# Replacements in a minibinder against a DsbD N-terminal domain protein

The target is a thiol:disulfide interchange protein DsbD N-terminal domain-containing protein from Bacteroidota.

Target sequence: MSWGFQSTGIVLLMMLLAPSAWSQNHVSWSGQFDPTTQKIIITGVIDSTWHIYSPKTDAGLGPIALSIQLNEGKGAKKQGNARFSPEPEAYMDENFGGTVYIWEKEVTIYQKVKFPKTCKEIKVTINYMICDDTQCLPPIDVELDIPLNP

Starting binder: GRYRGRPMDWEDYEREYRENAARVRALFAAYKANPTPELEAQLKEAQADFNEFLAEAYDAMRGQPPRPFKPQ

All structures and changes in binding described here are computed predictions, and none has been checked by measurement.

## Variant 1

Q: Should F28->N with Y58->W be expected to bind worse than the template (the best binder so far, here the starting one)?

A: Yes, it is predicted to bind worse, so the template stays. In helix 1, F28 lies against target M92, E94, G97 and G98; the smaller, polar N28 touches G97 and hydrogen-bonds to E94. In helix 2, W58 keeps the hydrogen bond to target D141 and covers more surface, while binder F69 loses target Q135. The lost aromatic packing at 28 may outweigh the gains.

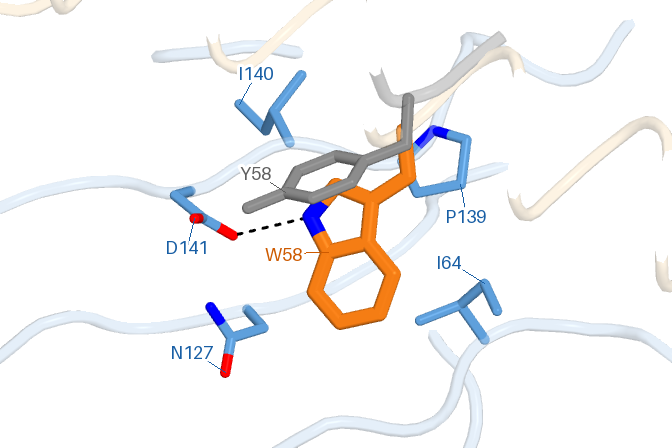
Y58->W near target I64, N127, P139, I140 and D141, with the old side chain gray, the new one orange and target residues blue. These views use one predicted model apiece and draw its polar contacts as dashes; the discussion ignores those that don't recur across predictions.

## Variant 2

Q: Could G5->I with N51->S weaken the interaction?

A: Unlikely; it is predicted to strengthen it, and this variant becomes the template. Loop position 5 has no lasting target contact either way. In helix 2, N51 hydrogen-bonds to the backbone of target G60 and G62, whereas the shorter S51 only grazes G62. These contacts do not explain the gain.

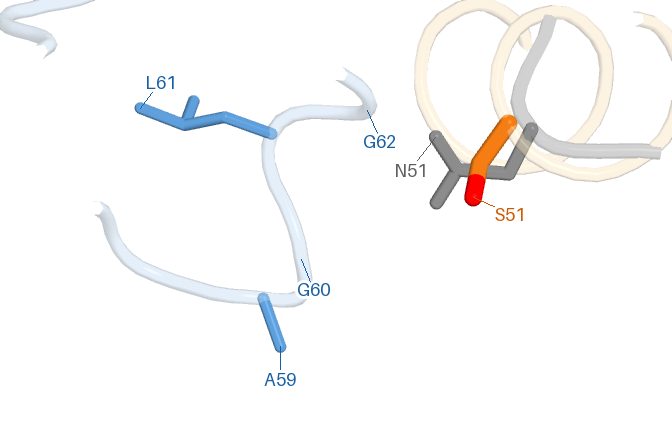
N51->S beside target A59, G60, L61 and G62.

## Variant 3

Q: Is L54->F with P68->L predicted to strengthen or weaken binding?

A: It is predicted to strengthen it, and both replacements enter the template. In helix 2, F54 keeps leucine's contacts with target F96 and M129 and also reaches C136 and P139. In the loop, P68 only brushes target Q135, while L68 rests on target W22. Added nonpolar packing plausibly outweighs contacts lost by binder Y13 and P66, though neither replacement can be credited alone.

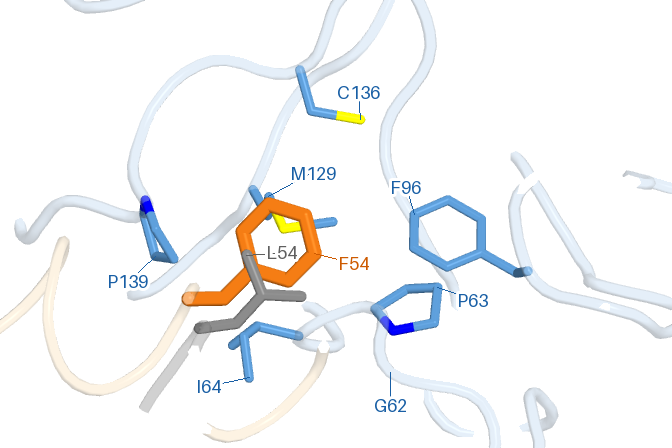
L54->F among target G62, P63, I64, F96, M129, C136 and P139.

## Variant 4

Q: Is M8->L with L68->V predicted to bind more strongly?

A: No, it appears comparable, and the template stays. Leucine at loop position 8 meets target P138 as methionine does. The shorter V68 loses target W22, which suggests that this contact is dispensable.

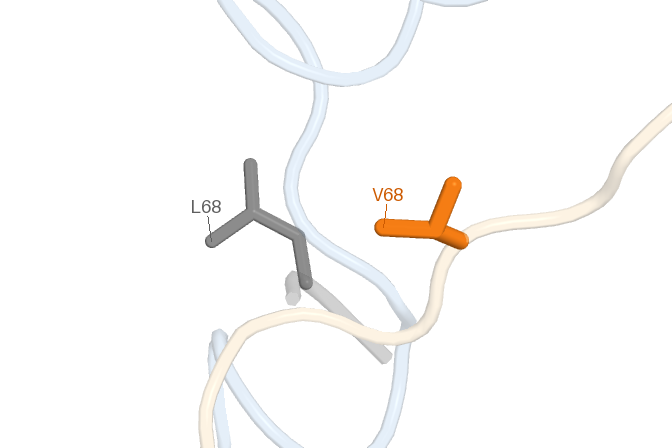
L68->V, with the old binder laid onto the new pose and no target residue close enough to draw.

## Variant 5

Q: Should V24->T with K70->V be expected to bind worse than the template?

A: No, predicted binding is about the same, so neither is kept. In helix 1, threonine closely matches valine's shape and still sits against target N95 and F96. Loop position 70 makes no steady contact before or after, though binder F69 regains target Q135.

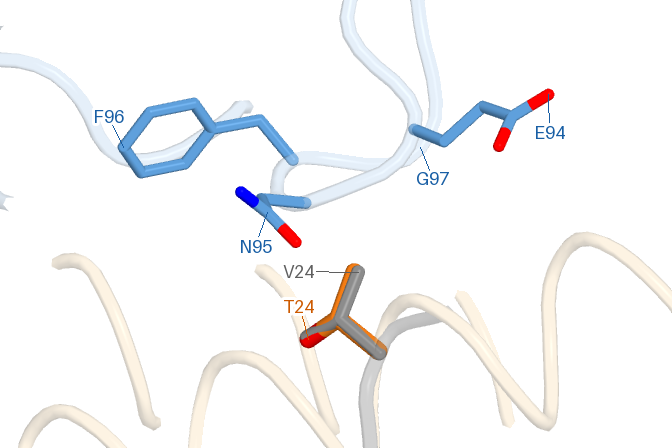
V24->T beside target E94, N95, F96 and G97.

## Variant 6

Q: Could Y17->M with F50->Y weaken the interaction?

A: Unlikely; it is predicted to stay similar, and the template is unchanged. M17 in helix 1 takes over tyrosine's packing on target Q135 and C136, so a ring seems optional there. Y50 in helix 2 still meets target F96. New contacts from binder F69 and K70 bring no evident benefit.

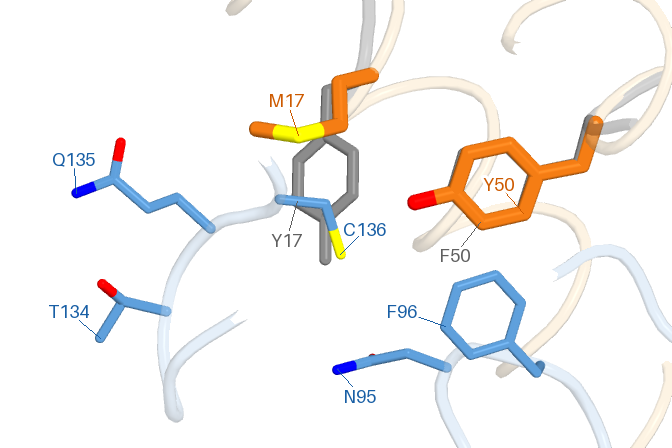
Y17->M and F50->Y near target N95, F96, T134, Q135 and C136.

## Variant 7

Q: Is F28->T with A57->I predicted to strengthen or weaken binding?

A: It is predicted to weaken it greatly, and both are dropped. T28 keeps target G97 but loses M92 and E94. In helix 2, I57 touches target P138 as alanine does, while binder F54 loses target C136. As in variant 1, removing the ring at 28 may be costly, although the bulkier I57 could also crowd the interface.

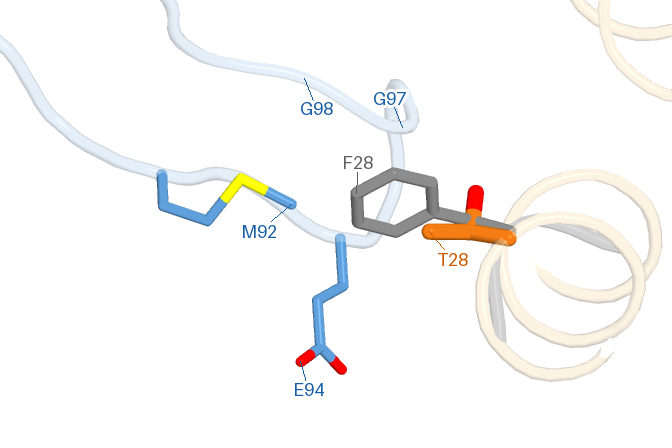
F28->T facing target M92, E94, G97 and G98.

## Variant 8

Q: Is W10->F with Q47->S predicted to bind more strongly?

A: No, it appears to bind more weakly, so the template stays. In helix 1, F10 loses tryptophan's contact with target P138. In helix 2, S47 still touches target L61 but seems too short for glutamine's hydrogen bonds to the backbone of target F96 and G97. Either loss could matter, and a new salt bridge from binder R62 to target D141 does not compensate.

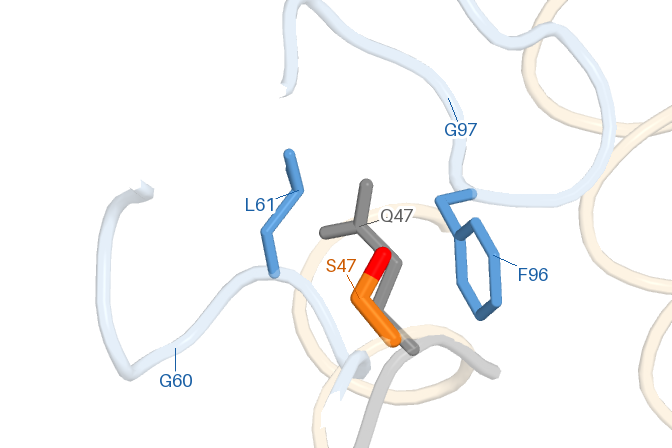
Q47->S near target G60, L61, F96 and G97.

## Variant 9

Q: Should V24->R with K70->M be expected to bind worse than the template?

A: Yes, it is predicted to bind far worse and is discarded. R24 still touches target N95 and F96, but binder A21 and R25 lose their packing on target N95 and E94, respectively. Position 70 stays out of steady contact. A long, charged side chain at 24 probably disturbs a close fit.

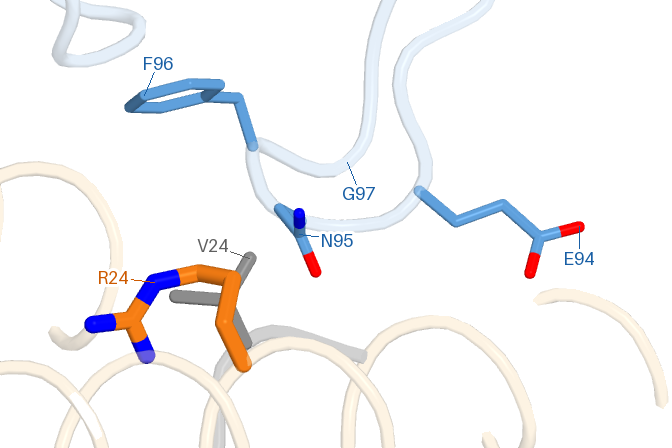
V24->R beside target E94, N95, F96 and G97.

## Variant 10

Q: Could Q47->F with L68->M weaken the interaction?

A: Yes, a large weakening is predicted, and the template stays. F47 lies against target L61 and G97, but its ring cannot make glutamine's hydrogen bonds to the target backbone. M68 trades target W22 for target W50 and Q135, and binder F54 loses target C136. Together with variant 8, this suggests that the polar tip of Q47 matters.

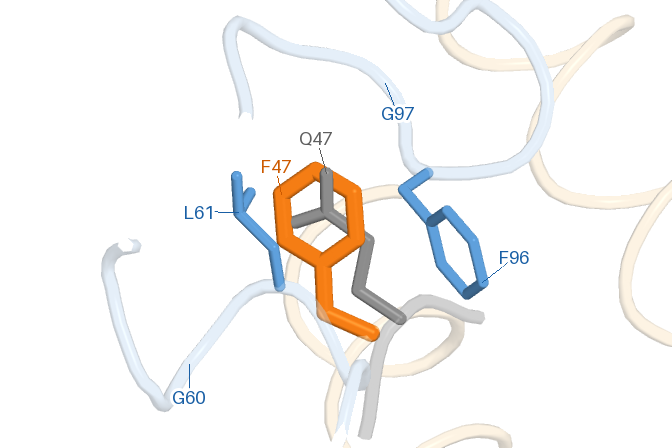
Q47->F near target G60, L61, F96 and G97.

## Variant 11

Q: Is A21->T with V24->H predicted to strengthen or weaken binding?

A: It is predicted to weaken it, so neither is kept. Both helix 1 positions retain their partners, target N95 for 21 and target N95 and F96 for 24, while binder F54 loses target C136. Both side chains grow, which may hinder close approach to this target loop.

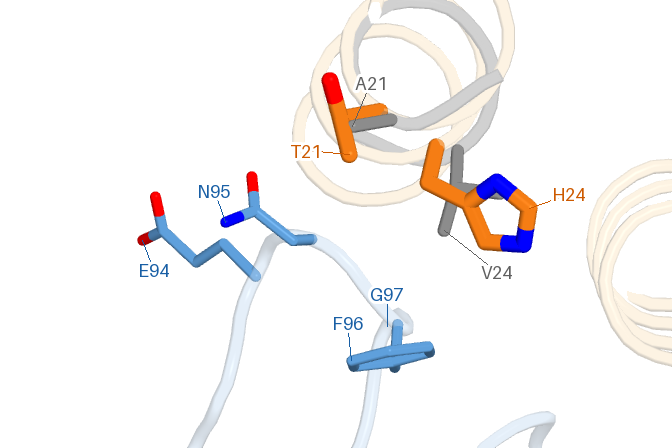
A21->T and V24->H beside target E94, N95, F96 and G97.

## Variant 12

Q: Is E14->T with F50->E predicted to bind more strongly?

A: No, it appears comparable, and the template is unchanged. Position 14 in helix 1 has no steady target contact either way. E50 still touches target F96, perhaps through its methylene groups, so this contact does not seem to require a ring.

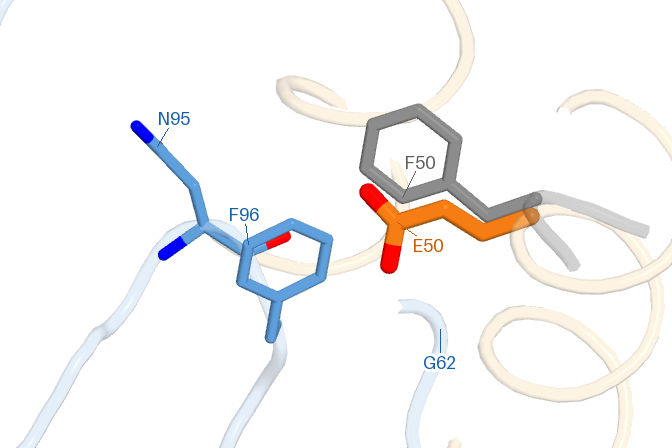
F50->E near target G62, N95 and F96.

## Variant 13

Q: Should M8->E with F50->Y be expected to bind worse than the template?

A: Yes, it is predicted to bind worse and is set aside. E8 loses methionine's contact with target P138, Y50 keeps target F96, and binder R25 stops packing on target E94. Since Y50 is tolerated in variant 6, the likelier cause is E8, whose charge is a poor match for a nonpolar proline ring.

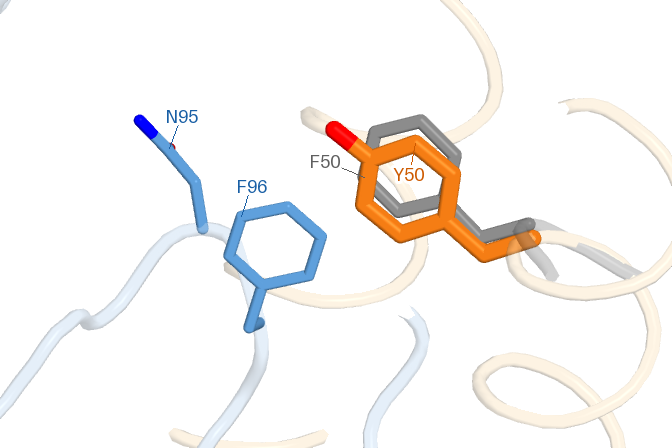
F50->Y beside target N95 and F96.

## Variant 14

Q: Could Y13->R with E14->R weaken the interaction?

A: Yes, it is predicted to weaken it sharply, so the template stays. In helix 1, Y13 packs on target P138 and hydrogen-bonds to the backbone of target C136; R13 does neither. R14 gains a hydrogen bond to target Q135, which probably cannot make up for tyrosine's ring and hydroxyl.

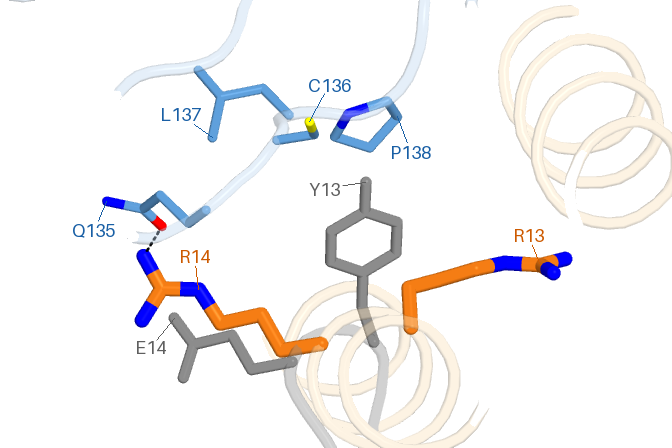
Y13->R and E14->R near target Q135, C136, L137 and P138.

## Variant 15

Q: Is F50->V with P71->S predicted to strengthen or weaken binding?

A: Neither; predicted binding stays about the same, as does the template. V50 keeps target F96 and adds target G62, again suggesting a permissive position. Loop position 71 has no lasting contact with either side chain.

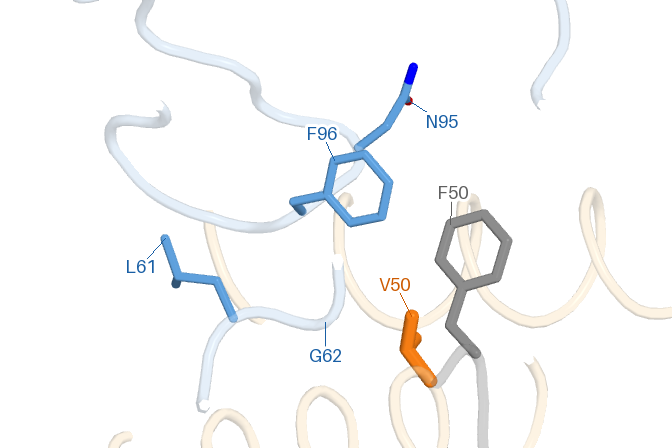
F50->V near target L61, G62, N95 and F96.

## Variant 16

Q: Is F54->E with Y58->R predicted to bind more strongly?

A: No, it appears comparable and is not kept. E54 retains target M129 but swaps F96, C136 and P139 for G62 and I64. R58 retains target P139 but swaps I140 and D141 for I64 and N127. The binder also shifts on the target, so a different fit may offset the loss of both rings.

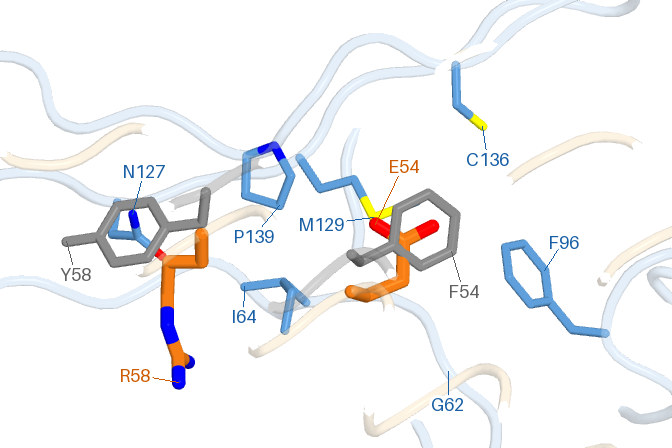
F54->E and Y58->R among target G62, I64, F96, N127, M129, C136 and P139.

## The resulting design

The best design overall is variant 3, which carries G5->I, N51->S, L54->F and P68->L. It is predicted to bind better than the starting binder, and its interface is modelled with confidence.

Final binder: GRYRIRPMDWEDYEREYRENAARVRALFAAYKANPTPELEAQLKEAQADFSEFFAEAYDAMRGQPPRLFKPQ

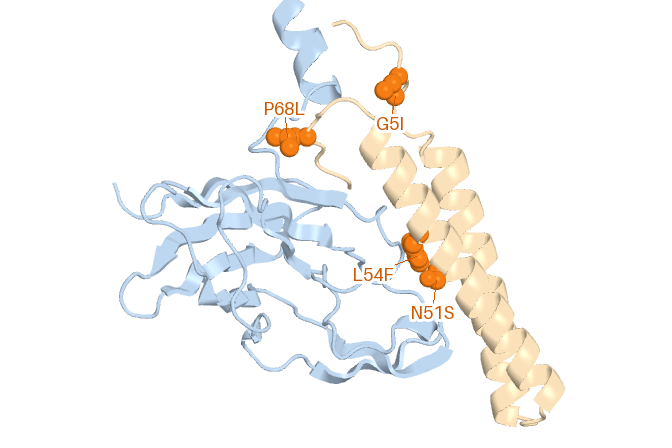
The whole final complex, with the target pale blue, the binder pale orange and side chains that differ from the start as orange spheres.

## What the predictions favor

Because replacements come in pairs, these preferences are inferences.

Along target M92 to G97, the predictions favor an aromatic ring at binder 28, compact side chains at 21 and 24, and glutamine at 47 to reach the target backbone. Binder R25 and K32 form salt bridges with target E94, though neither is varied.

Around target C136 to P139, they favor tyrosine at binder 13, a nonpolar residue at 8, and probably W10 and a small residue at 57. Binder F54 and Y58 extend the packing toward target F96, M129 and D141, but can be replaced together in a shifted pose. Binder 50 accepts varied chemistry, 17 accepts methionine, and 51 does not seem to need its hydrogen bonds.

The changes to avoid are small polar residues at 28, bulk at 24, charge at 8 or 13, and any replacement at 47 that gives up its hydrogen bonds to the target backbone.